# Minibinder substitutions against a Stenotrophomonas DUF4375 protein

The target is a DUF4375 domain-containing protein from Stenotrophomonas.

Target sequence: MQDQRYFAINALINDVYRGGLDAYFQNSAGGYIAEALAGLGEMQQLDVRDIVLAAQQLLFGNEAMEDHHAQRRLQIYRADGYLDDEVETALDALDGRFYALVDDGQLEELLKAYAERHRLYAAF

Starting binder sequence: MKFSKRIVFYIVERIFRILRIYMRAASSASSSRDERREIYKAVLKEVLEDAAKRDDPDLKELSRELRPILDEDSDEIFEYLMRILR

All structures and binding effects described here are computed predictions, not measurements.

## The rim of the interface

The first candidate combines the binder substitutions p.Tyr10Ile and p.Arg36Gln, and ranks lower than the starting design. Originally, Tyr10 in binder helix 1 rests on target Phe124, while Arg36 in helix 2 lies against target Tyr17, Arg18 and Tyr99. The shorter replacements may cover these surfaces less well, but the candidate cannot be placed reliably, so its contacts are unknown.

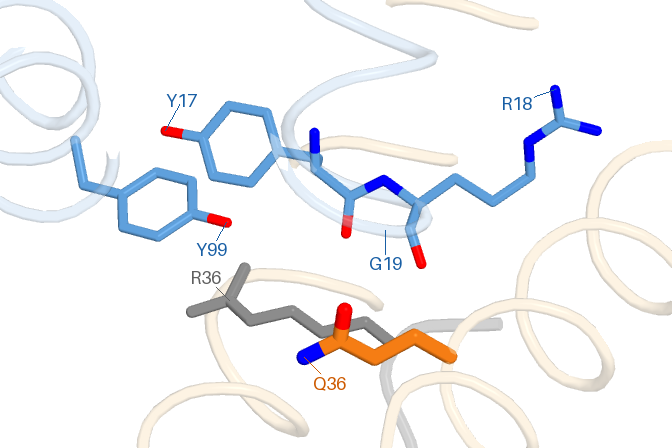
The p.Arg36Gln site, with the old side chain gray, the new one orange, and target Tyr17, Arg18 and Tyr99 blue. In every panel, a dashed line is a polar contact in that particular model; only those that persist from model to model count as bonds in the text.

With p.Asp75Glu and p.Arg86Thr, predicted binding is essentially unchanged. Glu75 keeps the negative charge and the salt bridge to target Arg18, and gains hydrogen bonding to target Ser28, but sits near the like-charged target Asp15. Thr86 trades a hydrogen bond with target Tyr32 for contact with target Gln4. The pose shifts, gains and losses plausibly cancel, and the starting design stays.

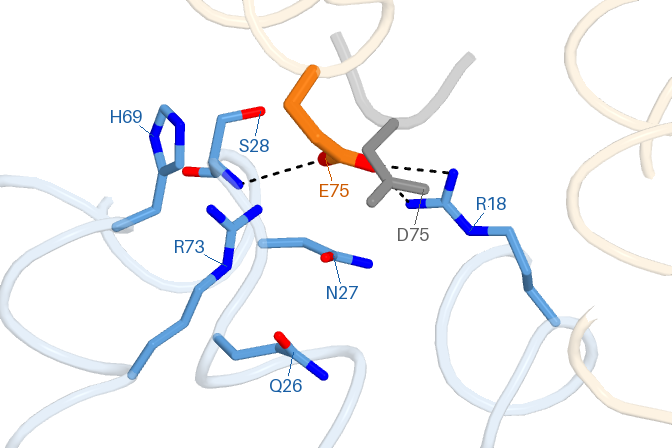
The p.Asp75Glu site beside target Arg18, Asn27 and Ser28.

Next, p.Phe9His and p.Asp75Leu reduce predicted binding. No dependable pose emerges, but the chemistry suggests why: histidine is more polar than the ring that lay against target Tyr6, Phe7 and Leu120, and leucine cannot form a salt bridge with target Arg18.

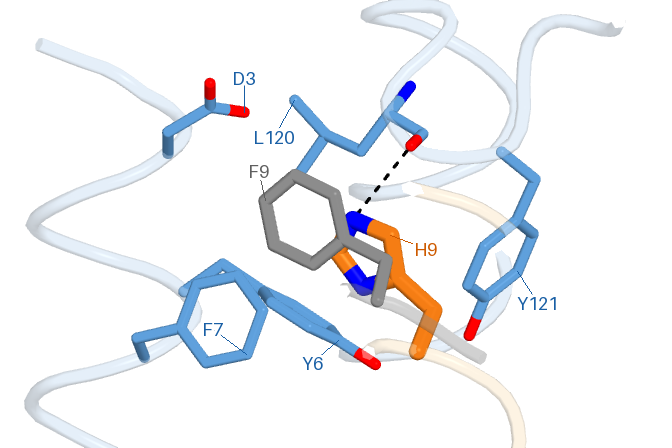
The p.Phe9His site among target Tyr6, Phe7 and Leu120.

## The face of binder helix 1

The candidate carrying p.Tyr10Phe and p.Leu59Ile ranks higher and becomes the running best. Binder position 10 loses its hydroxyl and its steady contact with target Phe124, while position 59 has no lasting target contact before or after. The pose shifts, taking binder Phe16 away from target Ile13 and Glu108 and onto target Phe7, Asn10 and Ala11. The benefit may come from this reseating.

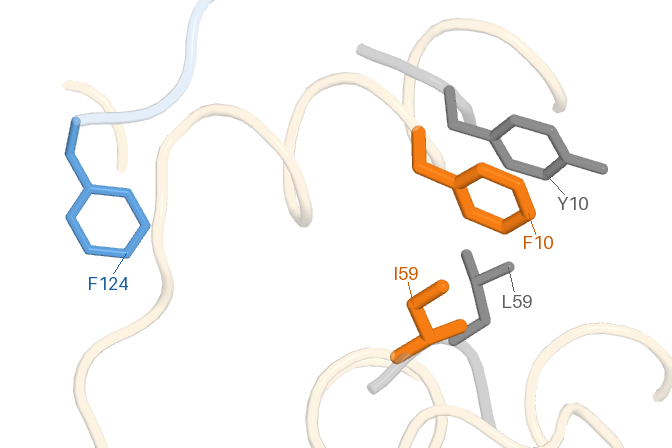
The p.Tyr10Phe and p.Leu59Ile sites with target Phe124.

Adding p.Met23Leu, p.Ser27His and p.Arg54His improves predicted binding, and all are kept. Leu23 meets target Asn14 and Arg18, where methionine met target Tyr17 and Arg18. His27 retains serine's contact with target Tyr17 and also reaches target Tyr99, plausibly because a ring suits this aromatic patch. Binder position 54 has no steady partner at this stage, and individual contributions cannot be separated.

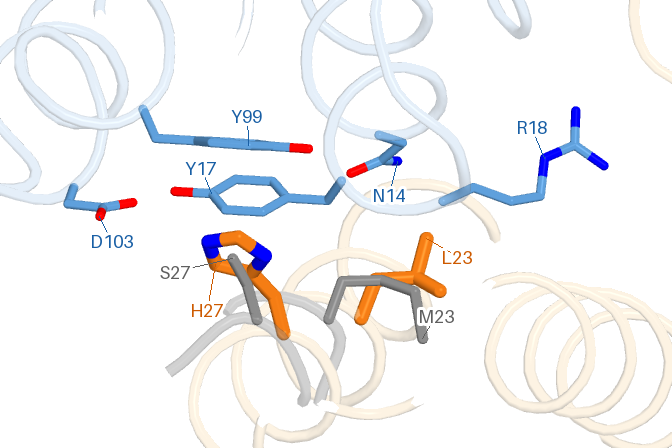
The p.Met23Leu and p.Ser27His sites facing target Asn14, Tyr17, Arg18 and Tyr99.

With p.Lys5Arg and p.Phe16Val, the binder is predicted to bind much more tightly, and both carry forward. Lys5 only grazed target Asp3, whereas Arg5 forms a salt bridge with it. Val16 gives up target Ala11 but stays against target Phe7 and Asn10. Its smaller size may let the helix settle, as binder Phe9, Glu13 and Arg20 all gain contacts.

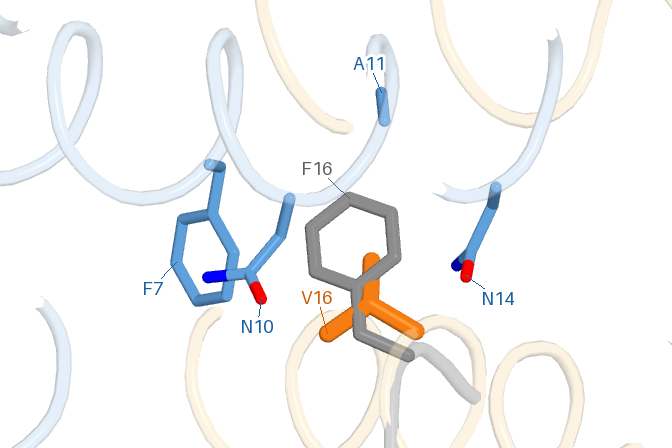
The p.Phe16Val site near target Phe7, Asn10, Ala11 and Asn14.

## The central patch and its flanking helices

A candidate with p.Val12Tyr, p.Arg36Gln and p.Asp73His ranks far lower. In the running best, Val12 sits against target Phe7, Arg36 hydrogen-bonds to the backbone of target Tyr17 and Arg18, and Asp73 to target His69. Crowding by tyrosine or loss of these polar links could be responsible, though the new placement is too uncertain to tell.

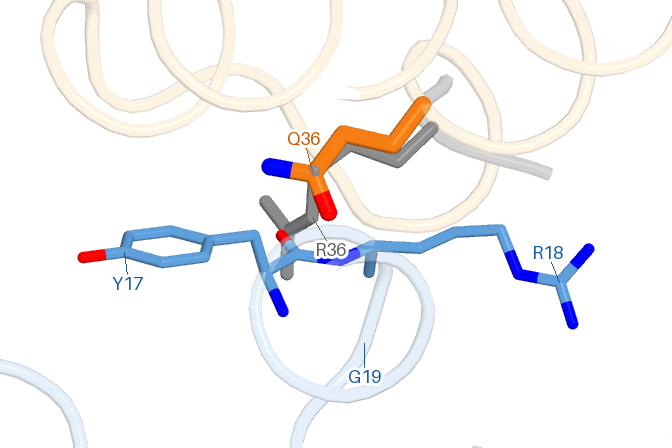
The p.Arg36Gln site beside target Tyr17, Arg18 and Gly19.

Introducing p.Val16Phe, p.Glu76Lys and p.Phe78Leu sharply reduces predicted binding. Phe16 regains target Ala11, but Lys76 loses glutamate's contacts with target His68 and His69. Leu78 merely brushes target Ala11, where phenylalanine spanned target Phe7, Ala11, Ala29 and Tyr32. Bulk seems to be added where it is unnecessary and removed where it fills a hydrophobic patch.

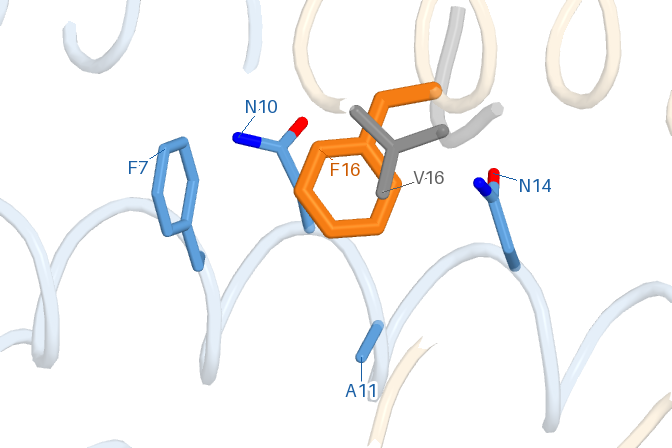
The p.Val16Phe site against target Phe7, Asn10 and Ala11.

The combination of p.Arg6Ala, p.Asp71Lys and p.Glu79Asp ranks higher and becomes the running best. Ala6 only skims the target's C-terminal tail, where arginine lay against target Ala123 and Phe124. Binder position 71 still has no steady target contact, and Asp79 preserves the hydrogen bond to target Tyr32. These contacts do not explain the gain.

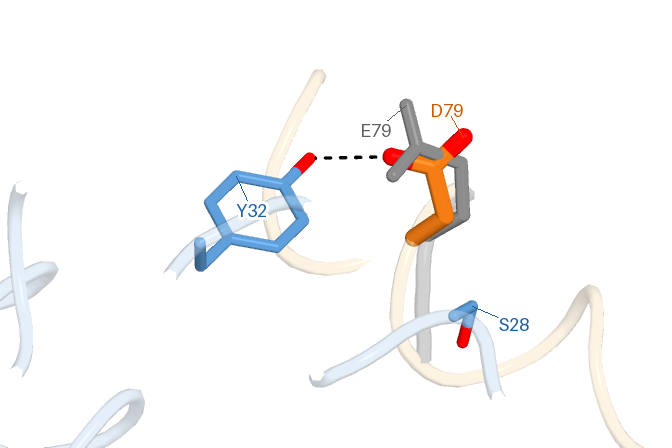
The p.Glu79Asp site with target Ser28 and Tyr32.

## Charged positions along binder helices 1 and 2

With p.Arg20Lys, p.Arg33Lys and p.Glu76Leu, the binder is predicted to bind more weakly. Arg20 hydrogen-bonded to target Asn10 and Asn14 and formed a salt bridge with target Glu108, which Lys20 simply touches. Lys33 holds on to target Gly19 but loses the salt bridge to target Asp22, and Leu76 loses the hydrogen bond to target His68. Lysine keeps arginine's charge without reproducing its contacts, though which loss matters is unresolved.

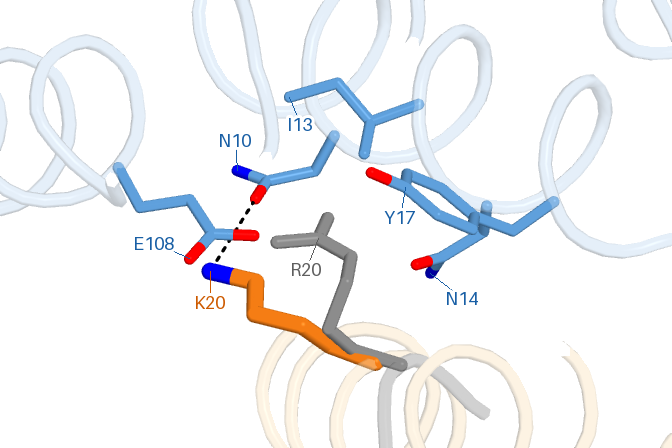
The p.Arg20Lys site among target Asn10, Asn14, Tyr17 and Glu108.

Pairing p.Glu13Lys with p.Arg24Lys greatly reduces predicted binding and leaves no trustworthy pose. In the running best, Glu13 hydrogen-bonds to target Tyr6 and lies against target Phe7, while Arg24 engages target Tyr17 and Glu108. Either the charge reversal or the loss of arginine's broad hydrogen-bonding group could be the cause.

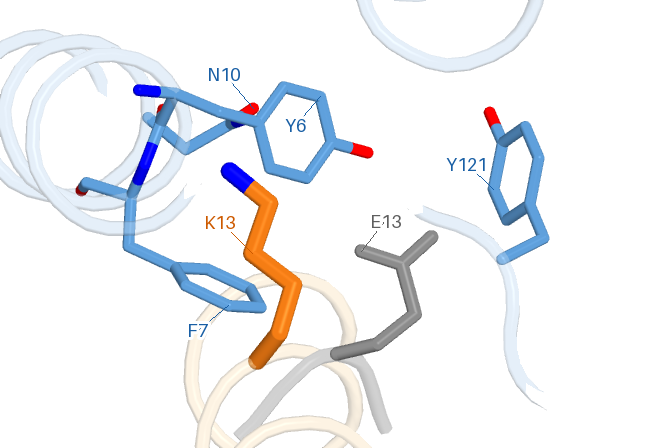
The p.Glu13Lys variant laid onto the earlier pose, near target Tyr6, Phe7, Asn10 and Tyr121.

The candidate with p.Ile7Ala and p.Glu13Lys also ranks far lower, and its placement is again uncertain. Alanine removes much of the side chain that touched target Phe124. The shared substitution suggests that lysine at binder position 13 is poorly tolerated, although it is never tested alone.

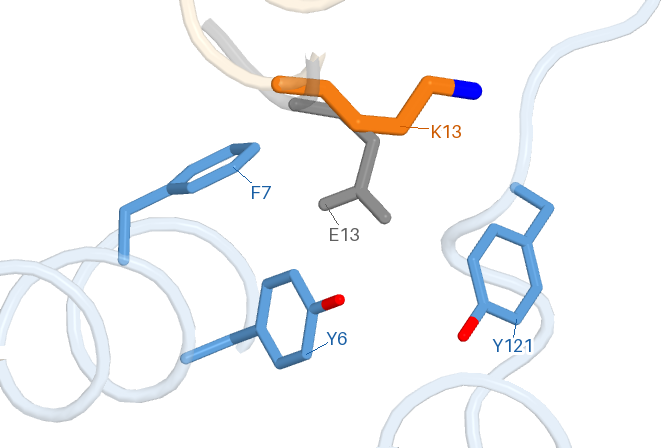
The p.Glu13Lys variant overlaid on the earlier pose, with target Tyr6, Phe7 and Tyr121.

For p.Arg5Val with p.Arg36Tyr, predicted binding is much reduced. Val5 loses the salt bridge to target Asp3 and the hydrogen bond to the backbone of target Leu120. Tyr36 still bonds to the target backbone at Tyr17, but no longer at Arg18. Both sites appear to favor arginine's reach and hydrogen-bond donors.

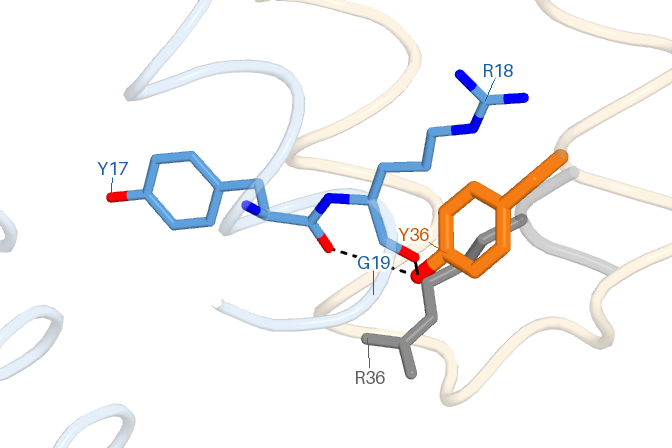
The p.Arg36Tyr site alongside target Tyr17, Arg18 and Gly19.

## The target's first helix and C-terminal tail

Together, p.Val12Phe, p.Leu19Lys and p.Glu76Leu rank far below the running best. Phe12 keeps target Phe7 and adds target Asn10, but binder Arg5, Phe9 and Glu13 lose contacts, suggesting that a ring here disturbs the fit. Lys19 brings a charge yet, like leucine, hardly reaches target Asn14. Leu76 again gives up target His68.

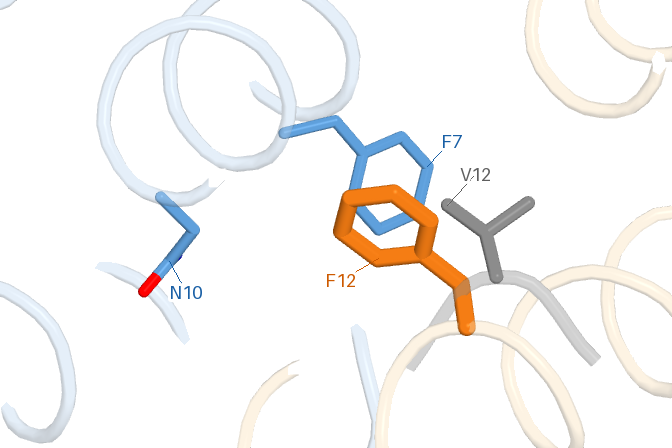
The p.Val12Phe site next to target Phe7 and Asn10.

A candidate bearing p.Ala6Phe, p.Arg83Ile and p.Arg86Tyr is predicted to bind far more weakly. All these positions previously made only glancing contact. Now Phe6 rests on target Ala122 and Phe124, and Tyr86 hydrogen-bonds to target Glu35, while Ile83 remains marginal. Binder Arg5 and Met82, however, lose hydrogen bonds to target Leu120 and Gln4, so the new contacts may come at the expense of better ones.

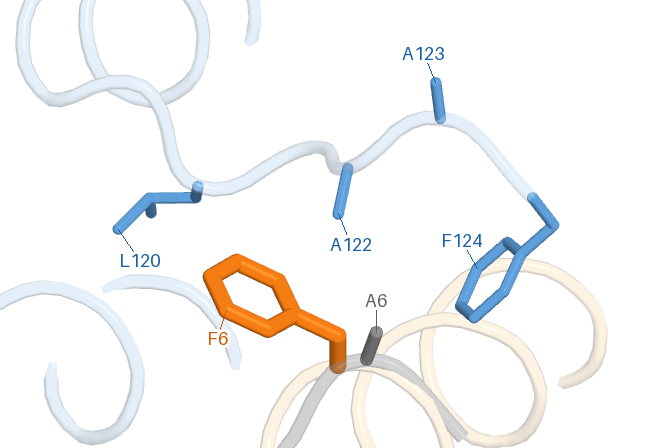
The p.Ala6Phe site by target Leu120, Ala122, Ala123 and Phe124.

With p.Glu13Met, p.Arg20Gly and p.Glu76Ala, predicted binding is about unchanged, and the running best stays. Gly20 retains only a backbone hydrogen bond to target Asn14, and Ala76 loses target His68. Met13 gives up its predecessor's hydrogen bond but lies against target Tyr6, Phe7 and Leu120. Either this hydrophobic packing compensates, or the lost polar contacts matter less than they appear to.

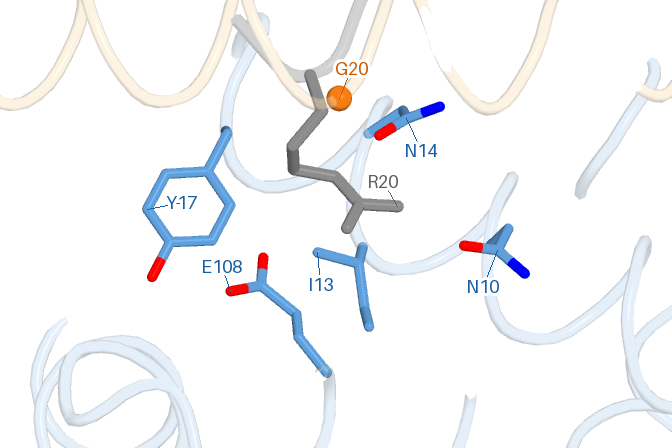
The p.Arg20Gly site opposite target Asn10, Asn14, Tyr17 and Glu108.

## The interface as a whole

The overall best design ranks far above the start and has a confidently predicted interface. It carries p.Lys5Arg, p.Arg6Ala, p.Tyr10Phe, p.Phe16Val, p.Met23Leu, p.Ser27His, p.Arg54His, p.Leu59Ile, p.Asp71Lys and p.Glu79Asp.

Its sequence: MKFSRAIVFFIVERIVRILRIYLRAAHSASSSRDERREIYKAVLKEVLEDAAKHDDPDIKELSRELRPILKEDSDEIFDYLMRILR

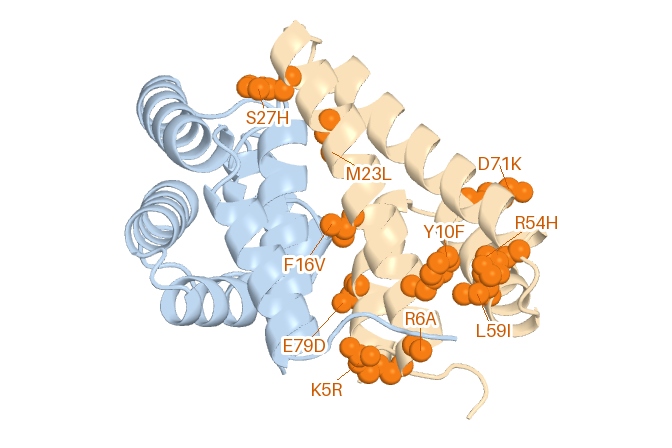
The final complex, with the target pale blue, the binder pale orange, and side chains that differ from the start as orange spheres.

Because substitutions always come in groups, preferences at single positions are inferences. The predictions favor a hydrophobic center around target Phe7, with phenylalanines at binder positions 9 and 78, Met82 alongside, and compact valines at 12 and nearby 16. Farther along, binder Leu23 and His27 cover target Asn14, Tyr17, Arg18 and Tyr99.

Around that center, they favor arginine at binder positions 5, 33 and 36, facing target Asp3, Asp22 and the Tyr17–Arg18 backbone, respectively. Acidic side chains suit binder position 75, opposite target Arg18, and 79, opposite target Tyr32. Binder Glu13, Arg20 and Glu76 make polar contacts but can be replaced together without a clear predicted cost.

The predictions disfavor combinations that put aromatic bulk at binder positions 6, 12 or 16, place lysine at 13, remove the phenylalanine at 9 or 78, or exchange interface arginines for lysine.